Designing an antibody Fv against DIB1

The target is the spliceosomal protein DIB1.

Target sequence: MSYFLPHLTNGWQVDQAILSEEDRVVVIRFGHDWDPTCMKMDETLYGIAEKVKNFAVDITEVPDFNKMYELYDPCTVMFFFRNKHIMIDLGTGNNNKINWALEDKQELIDIIETVYRGARKGRGLVVSPKDYSTKYKY

Starting Fv, numbered sequentially along each chain: VH: QVQLKQSGPGLVAPSQSLSITCTVSGFSFGLISVSWVRQPPGKGLEWLGVILLFGSTGYNSALKSRLTISKDNSKSQVFLKMNSLQSEDTARYYCASIRIGIGAMEYWGQGTSVTVSA VL: DVLMTQSPLSLPVSLGDQASISCRSSQSLLDFLGIENLEWYLQKPGQSPKLLIYKVSNRASGVPNRFSGSGSGTDFTLKISRVEAEDLGVYYCFQNSYEVFTFGGGTKLEIK

In silico complex, binder last:
């Protein structure tokens, strides 16, 4: 069970979660708590919860974002800083999201730190410290 | 310095539509989230609606059938449209934007005075 | 909708007095994050509303420390320790914990 992440249950809560942080990356996992990929990703996200603001969104309960961000994968993780969606080049061909489960906490921390440093400088796209093209081709 | 400037007509005939533009300047590039608030003469503040960062909207329950809020992020503009105006819609109309970090309406437009003449 | 009830409607004071304004909500304002999104605004004559307090007790930027907010659940208070002429106007409470967002009816702070 992945009840460990706070749930956002409507579009206003998503807005408030993002806008409530002036100097931290907000990480949102879109999907379903019962999905095996989401369960694995949520475990990794929970393990770093003291370092970042993590939230879960059920894509059936809150469909507002599905068309805009093409949330058709079982699990999608996205990064926000202040009023921006922050893209990251992972080598996979999809810079908008992570749609697989990251199992290593330090790899996720390194990604988030890279997102933070770039976003603070005003960047909307950063380059991942690790290349995932050989493992997770999109 | 974040500023909100409003434009739109001040005098409207009954049953006509109101359109007000709120232009946001002085902030970092990104998505905008704006609420609309009105105040009839001598009366209190009434929340009308909001457009969220990602384009979803929420409206005052009593007015939602007559309200449309939309935006153009590329021009940093938010639009209020209200149909079928009546004399009780005479009010000063404000746009307000949420300050990042605190989640509250810190930035306000100057207001647009709208009179619906009978 | 959450009903926000303010009292008093009018509060006459002498300069230097302490003032206290009450706001009561029809339901708890505690949101999904455990935060109460209760705000206070001041509207001076001829001006746009100005944020004073957010999340019950936090002063907005540039708001003097003579303003303080308190309360929890359904009962909230704005206090001014020493009223100055620039504090005169109408005070509104506002909740944004639950859509539809709602203002209180206002409290006019005026000279005796």
């Amino acid at each position: 069970m992945s009840y460990f992440l706070p749930h956002l249950t409507n579009g206003w809560q998503v807005d408030q979660a993002i806008l409530s942080e002036e100097d931290r990356v907000v990480v949102i996992r879109f999907g379903h708590d019962w999905d095996p990929t989401c369960m694995k990703m949520d475990e990794t996200l929970y393990g770093i919860a003291e370092k970042v603001k993590n939230f879960a969104v059920d894509i059936t309960e809150v469909p507002d974002f599905n068309k805009m961000y093409e949330l058709y994968d079982p699990c999608t993780v996205m990064f926000f800083f202040r009023n921006k969606h922050i893209m990251i080049d992972l080598g996979t061909g999809n810079n908008n999201k992570i749609n697989w489960a990251l199992e290593d906490k330090q790899e996720l921390i390194d990604i988030i730190e890279t997102v933070y440093r770039g976003a603070r400088k005003g960047r909307g796209l950063v380059v991942s410290p690790k290349d995932y093209s050989t493992k997770y081709k999109y | 310095q974040v500023q909100l400037k409003q434009s739109g007509p001040g005098l409207v005939a009954p049953s006509q539509s109101l359109s007000i533009t709120c232009t946001v300047s002085g902030f970092s590039f990104g998505l905008i989230s704006v609420s609309w608030v009105r105040q009839p003469p001598g009366k209190g503040l009434e929340w009308l609606g909001v457009i969220l960062l990602f384009g979803s909207t929420g409206y005052n329950s009593a007015l939602k059938s007559r309200l449309t809020i939309s935006k153009d992020n590329s021009k940093s503009q938010v639009f209020l449209k209200m149909n079928s105006l009546q004399s009780e819609d005479t009010a000063r109309y404000y746009c307000a934007s949420i300050r990042i970090g605190i989640g509250a309406m810190e930035y306000w437009g100057q207001g647009t005075s709208v009179t619906v003449s009978a | 909708d959450v009903l926000m009830t303010q009292s008093p409607l009018s509060l006459p004071v002498s300069l230097g007095d302490q003032a206290s304004i009450s706001c009561r909500s029809s339901q708890s304002l505690l949101d999904f994050l455990g935060i109460e999104n209760l705000e206070w605004y001041l509207q001076k004559p001829g001006q746009s509303p100005k944020l004073l307090i957010y999340k019950v007790s936090n002063r907005a930027s540039g708001v003097p420390n003579r303003f303080s907010g308190s309360g929890s659940g359904t009962d909230f208070t704005l206090k001014i320790s020493r009223v100055e002429a620039e504090d005169l106007g109408v005070y509104y409470c506002f909740q944004n914990s639950y859509e539809v967002f709602t203002f209180g009816g206002g409290t006019k702070l005026e000279i005796k």

Every structure and binding effect described here is computed, not measured.

1. Problem: What does asparagine in place of heavy-chain Gly30 do? Solution: It is predicted to be severely damaging, so the starting design remains the baseline. Gly30 only grazes target Asn83 and Lys84, and the variant cannot be placed reliably. The loop may need glycine's flexibility, but the contacts do not settle this.

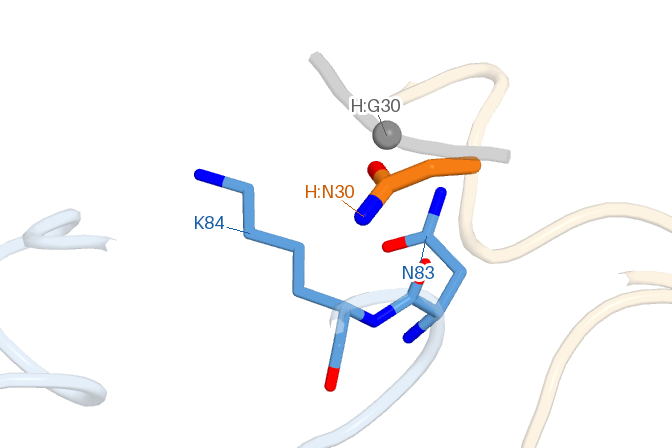
Asparagine in place of heavy-chain Gly30, overlaid on the earlier pose, with the old residue gray, the new one orange, and target Asn83 and Lys84 blue. Only one of the repeated predictions is pictured each time, with dashes for its possible hydrogen bonds; a bond that most other predictions lack is treated as absent in the text.

2. Problem: How do serine, lysine and serine in place of heavy-chain Leu31, Leu52 and Gly103 fare, together with leucine in place of light-chain Asn96? Solution: The set is predicted to be highly damaging and is dropped. In the baseline, Leu31 hydrogen-bonds through its backbone to target Asn83, Leu52 rests against target Gly11, Trp12 and Asp15, and Asn96 also engages that tryptophan. The variant has no dependable pose, and no single edit can be blamed.

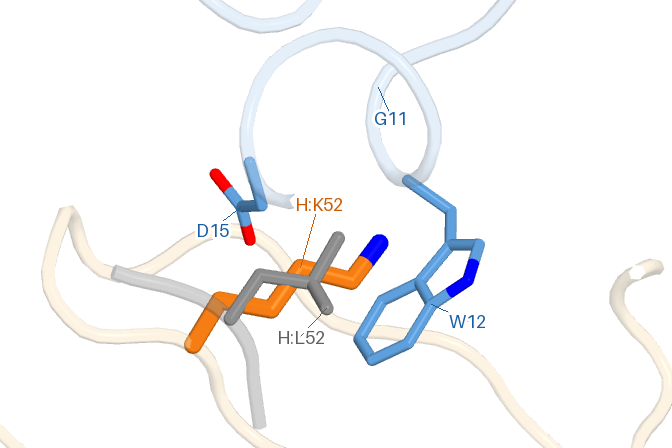
Lysine in place of heavy-chain Leu52, with target Gly11, Trp12 and Asp15.

3. Problem: What follows from lysine in place of heavy-chain Leu53? Solution: This edit is predicted to be very damaging, and the baseline stands. Leucine lies against target Asp15, Ile18 and Leu19, with a backbone hydrogen bond to the aspartate. Lysine yields no trustworthy pose, perhaps because a long, charged side chain fits poorly on this partly nonpolar surface.

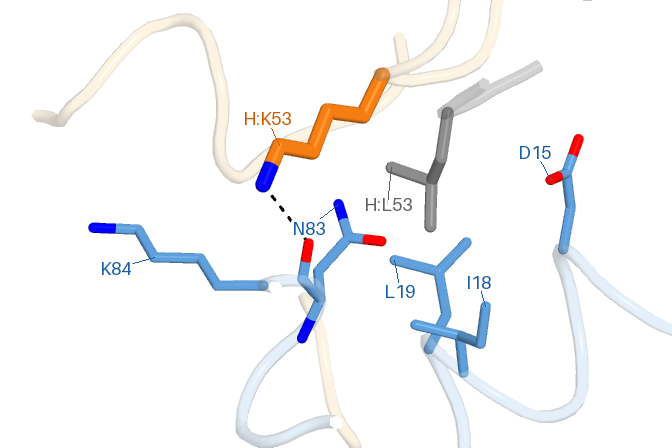
Lysine in place of heavy-chain Leu53, with target Asp15, Ile18, Leu19, Asn83 and Lys84.

4. Problem: What happens with leucine in place of heavy-chain Gly103? Solution: Leucine is predicted to be advantageous and enters the baseline. Where glycine scarcely reaches target Gln16, leucine extends from CDR-H3 onto target Leu19 and Ser20. Covering more of this helix probably outweighs losses elsewhere, including the hydrogen bond from heavy-chain Ser33 to target Asp15.

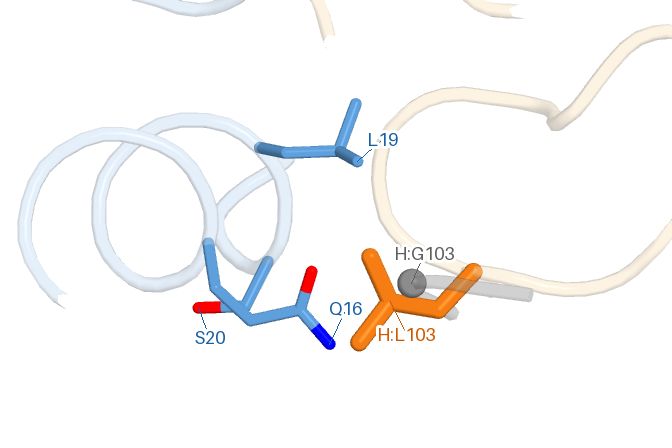
Leucine in place of heavy-chain Gly103, with target Gln16, Leu19 and Ser20.

5. Problem: How does proline in place of heavy-chain Arg99 fare? Solution: It is predicted to be severely damaging and is not kept. Arginine makes only marginal contact with target Glu22, and the variant finds no convincing placement. Proline may distort CDR-H3, and losing a positive charge near the glutamate could add to the cost.

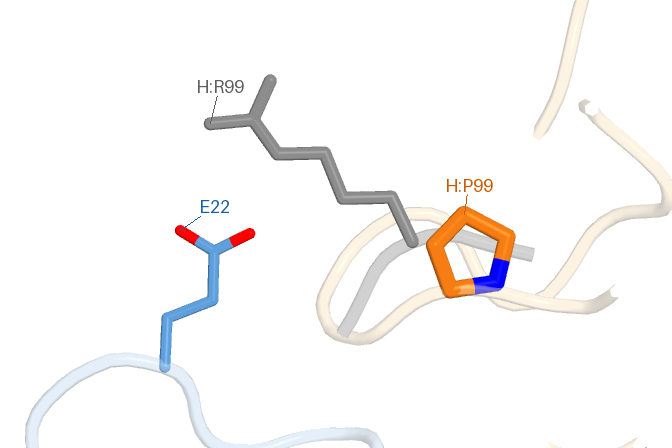
Proline in place of heavy-chain Arg99, with target Glu22.

6. Problem: What comes of lysine, isoleucine and methionine in place of heavy-chain Leu53, Gly55 and Leu103, plus glutamate in place of light-chain Phe32? Solution: Together they are predicted to be highly damaging, leaving the baseline unchanged. Both leucines touch target Leu19, Gly55 skirts target Asp15, and Phe32 covers target Leu8, Gln13 and Gln16. No reliable pose emerges. The lysine could suffice to explain this, given step 3, but the other edits are not separated.

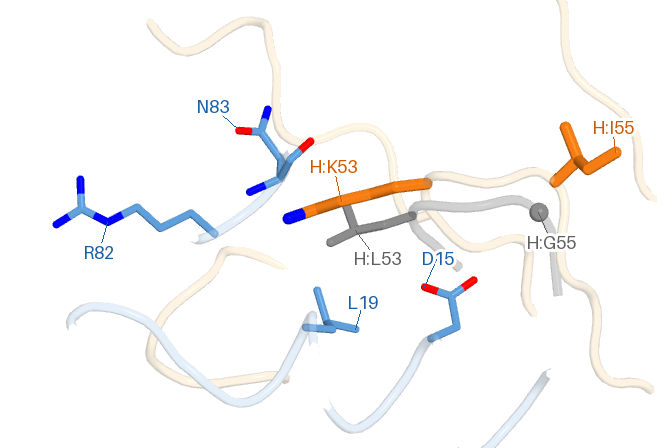
Lysine and isoleucine in place of heavy-chain Leu53 and Gly55, overlaid on the earlier pose, with target Asp15, Leu19, Arg82 and Asn83.

7. Problem: What does glycine in place of heavy-chain Leu53 do? Solution: Glycine is predicted to be strongly advantageous and joins the baseline. Side-chain contact with target Leu19 and Asn83 gives way to a backbone hydrogen bond to target Asp15. Nearby, heavy-chain Leu31 gains a backbone pairing with target Asn83, and heavy-chain Phe29 reaches target Phe81 and Gly122. Removing the side chain plausibly lets CDR-H2 and CDR-H1 seat better.

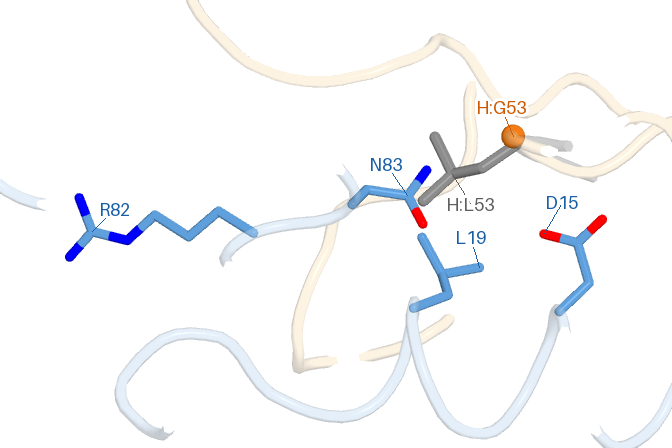
Glycine in place of heavy-chain Leu53, with target Asp15, Leu19, Arg82 and Asn83.

8. Problem: What is the effect of glutamine in place of heavy-chain Phe29? Solution: It is predicted to be tolerated, with essentially no change, and the baseline keeps phenylalanine. The ring touches target Phe81, Arg82, Lys84 and Gly122, whereas glutamine holds only the arginine and hydrogen-bonds to it. Either that bond compensates or the wider packing contributes little.

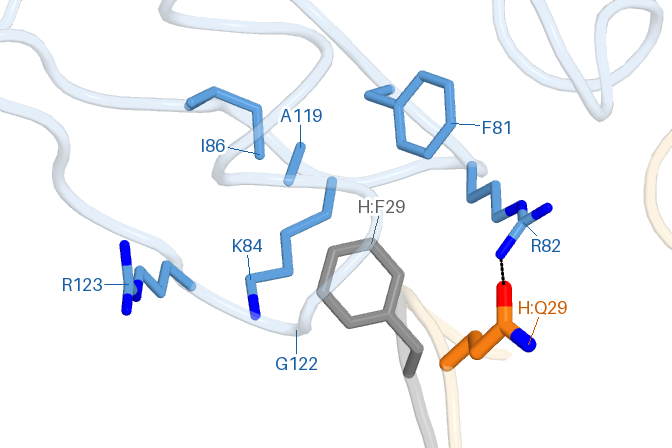
Glutamine in place of heavy-chain Phe29, with target residues including Phe81, Arg82, Lys84 and Gly122.

9. Problem: What happens with tryptophan in place of heavy-chain Leu52? Solution: The edit is predicted to be very damaging and is discarded. Tryptophan keeps leucine's contacts with target Trp12, Asp15 and Gln16 and adds Leu19, but heavy-chain Gly53 and Gly55 lose their backbone hydrogen bonds to the aspartate. The bulky ring probably pushes CDR-H2 out of position.

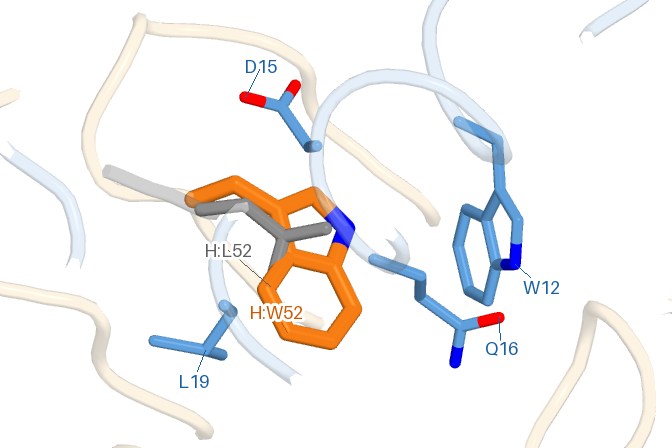
Tryptophan in place of heavy-chain Leu52, with target Trp12, Asp15, Gln16 and Leu19.

10. Problem: How do arginine, tyrosine, aspartate and arginine in place of heavy-chain Phe29, Leu31, Ser33 and Leu103 fare? Solution: The combination is predicted to be damaging, so the baseline holds. The latter three positions retain their contacts, and Arg103 adds a hydrogen bond to target Ser20. Arg29 bonds to the backbone of target Arg120 but sits near the positive charge of target Arg82, while heavy-chain Gly53 loses its bond to target Asp15. Repulsion and that lost bond may both contribute.

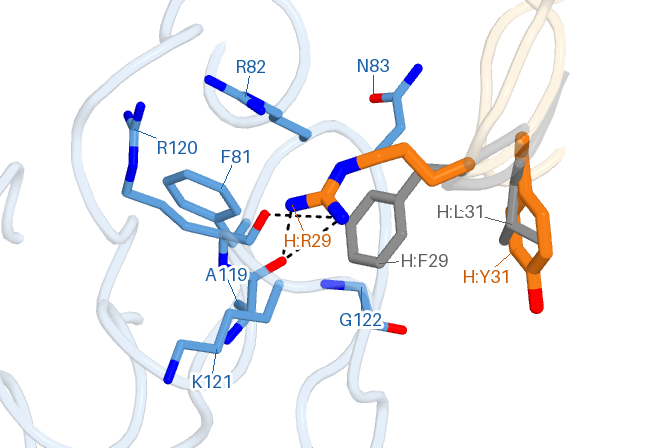
Arginine and tyrosine in place of heavy-chain Phe29 and Leu31, with target residues including Arg82, Asn83 and Arg120.

11. Problem: What follows from histidine in place of light-chain Phe32? Solution: Histidine is predicted to be damaging, and phenylalanine stays. The original CDR-L1 ring spans target Leu8, Trp12, Gln13 and Gln16, of which histidine retains only Gln13. A smaller, more polar ring seems unable to cover this patch.

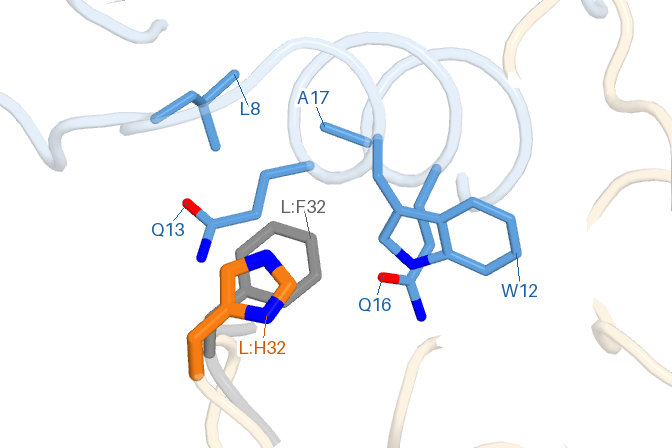
Histidine in place of light-chain Phe32, with target Leu8, Trp12, Gln13, Gln16 and Ala17.

12. Problem: What does tyrosine in place of heavy-chain Phe54 do? Solution: It is predicted to be damaging and is set aside. Both rings contact target Asp15, Ile18 and Phe80. Tyrosine trades target Asn83 and Lys84 for Phe65 and a hydrogen bond to the His85 backbone, while other binder residues lose contacts with target Leu19 and Trp12. Accommodating the hydroxyl may shift the interface unfavorably.

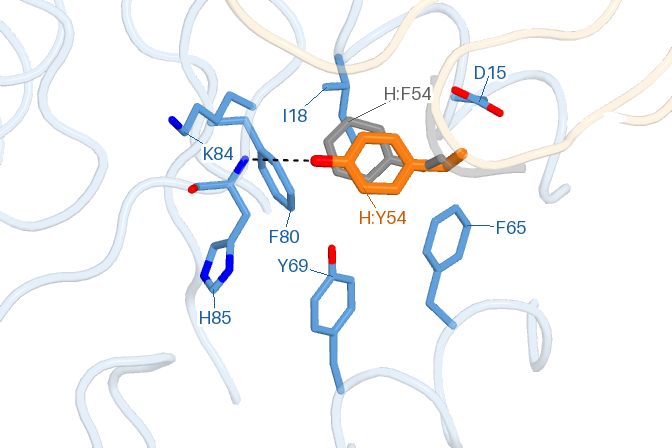
Tyrosine in place of heavy-chain Phe54, with target residues including Ile18, Phe65, Phe80 and His85.

13. Problem: What comes of leucine in place of each of heavy-chain Phe54, heavy-chain Ile100 and light-chain Phe32, with alanine in place of light-chain Ser97? Solution: This set is predicted to be severely damaging, and the baseline is unchanged. Position 54 loses target Ile18 and Phe80, among others, position 100 loses target Glu22 and Asn83, and position 32 keeps only target Gln13. Alanine gives up a faint contact with target Trp12. Thinner packing is a likely cause, though no edit is isolated.

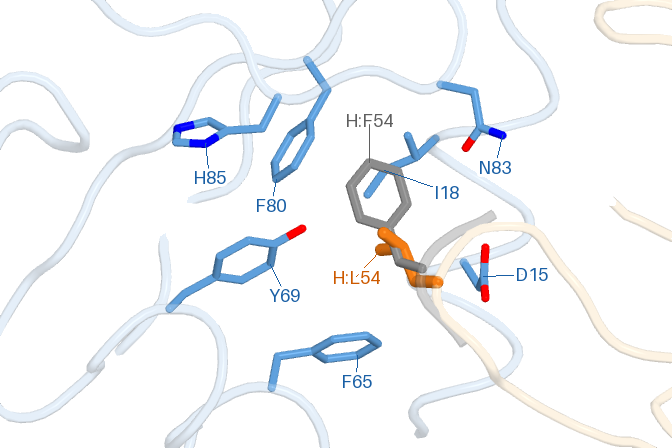
Leucine in place of heavy-chain Phe54, with target residues including Asp15, Ile18, Phe65 and Phe80.

14. Problem: What comes of tyrosine and valine in place of heavy-chain Phe29 and Ile100, with asparagine and tyrosine in place of light-chain Tyr98 and Phe101? Solution: The group is predicted to be advantageous, and all four edits enter the baseline. Tyr101 keeps the ring contact with target Trp12 and adds a hydrogen bond, while position 98 still only brushes that residue. Val100 preserves isoleucine's contacts. Tyr29 settles on target Glu22 and Arg82, and heavy-chain Gly30 gains a backbone pairing with that arginine. The new hydrogen bonds may explain the gain, but credit belongs to the group.

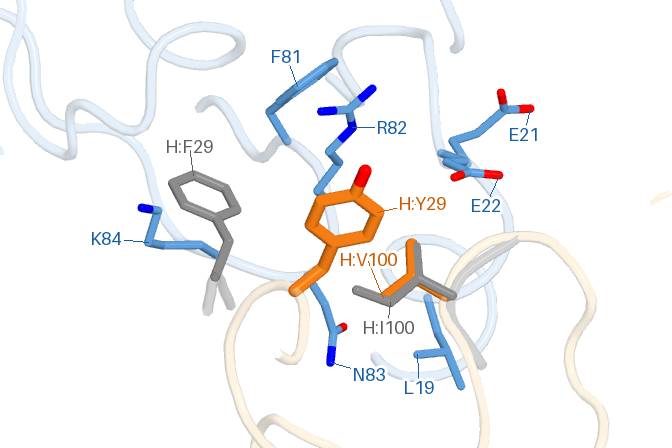
Valine and tyrosine in place of heavy-chain Ile100 and Phe29, with target residues including Leu19, Glu22, Arg82 and Asn83.

15. Problem: How does isoleucine in place of heavy-chain Leu52 fare? Solution: It is predicted to be damaging, so leucine stays. Isoleucine adds target Leu19 to leucine's contacts, yet backbone hydrogen bonds disappear between heavy-chain Gly53 and target Asp15, and between heavy-chain Gly30 and target Arg82. Branching closer to the backbone may disturb how the loops sit.

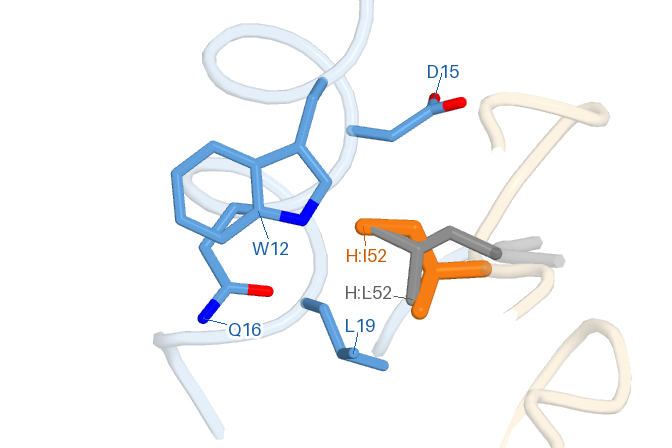
Isoleucine in place of heavy-chain Leu52, with target Trp12, Asp15, Gln16 and Leu19.

The best design is the one from step 14, with a confidently modelled interface and far better predicted binding than the start. It carries heavy-chain Tyr29, Gly53, Val100 and Leu103, and light-chain Asn98 and Tyr101.

Final Fv: VH: QVQLKQSGPGLVAPSQSLSITCTVSGFSYGLISVSWVRQPPGKGLEWLGVILGFGSTGYNSALKSRLTISKDNSKSQVFLKMNSLQSEDTARYYCASIRVGILAMEYWGQGTSVTVSA VL: DVLMTQSPLSLPVSLGDQASISCRSSQSLLDFLGIENLEWYLQKPGQSPKLLIYKVSNRASGVPNRFSGSGSGTDFTLKISRVEAEDLGVYYCFQNSNEVYTFGGGTKLEIK

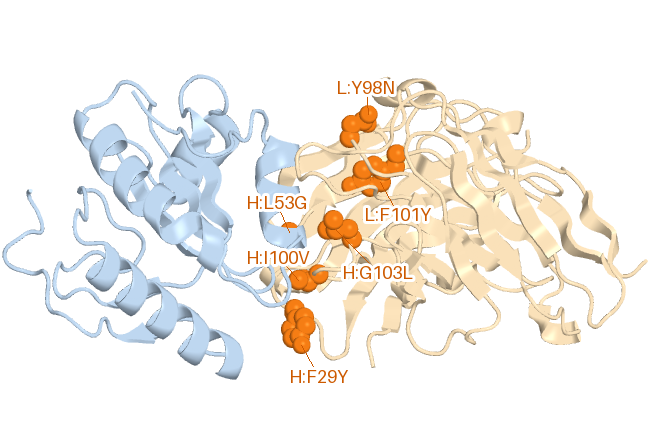
The final complex, with the target pale blue, the binder pale orange, and side chains that differ from the start as orange spheres.

The predictions favor a binder that covers the target helix from Gly11 to Ser20 while pairing CDR-H1's backbone with target Arg82 and Asn83. Around target Asp15, they favor heavy-chain Leu52, Gly53 and Phe54, which appear to position the backbone for hydrogen bonding and set a nonpolar ring against target Ile18 and Phe80. Target Trp12 suits aromatic partners, light-chain Phe32 and Tyr101, and target Leu19 suits aliphatic ones, heavy-chain Val100 and Leu103, although Tyr101 and Val100 are tested only within a group. Heavy-chain position 29 is more permissive.

The predictions argue against asparagine at heavy-chain position 30, tryptophan or isoleucine at 52, lysine at 53, tyrosine at 54 and proline at 99, and against histidine at light-chain position 32. They favor extra packing where it leaves the backbone hydrogen bonds to target Asp15 intact.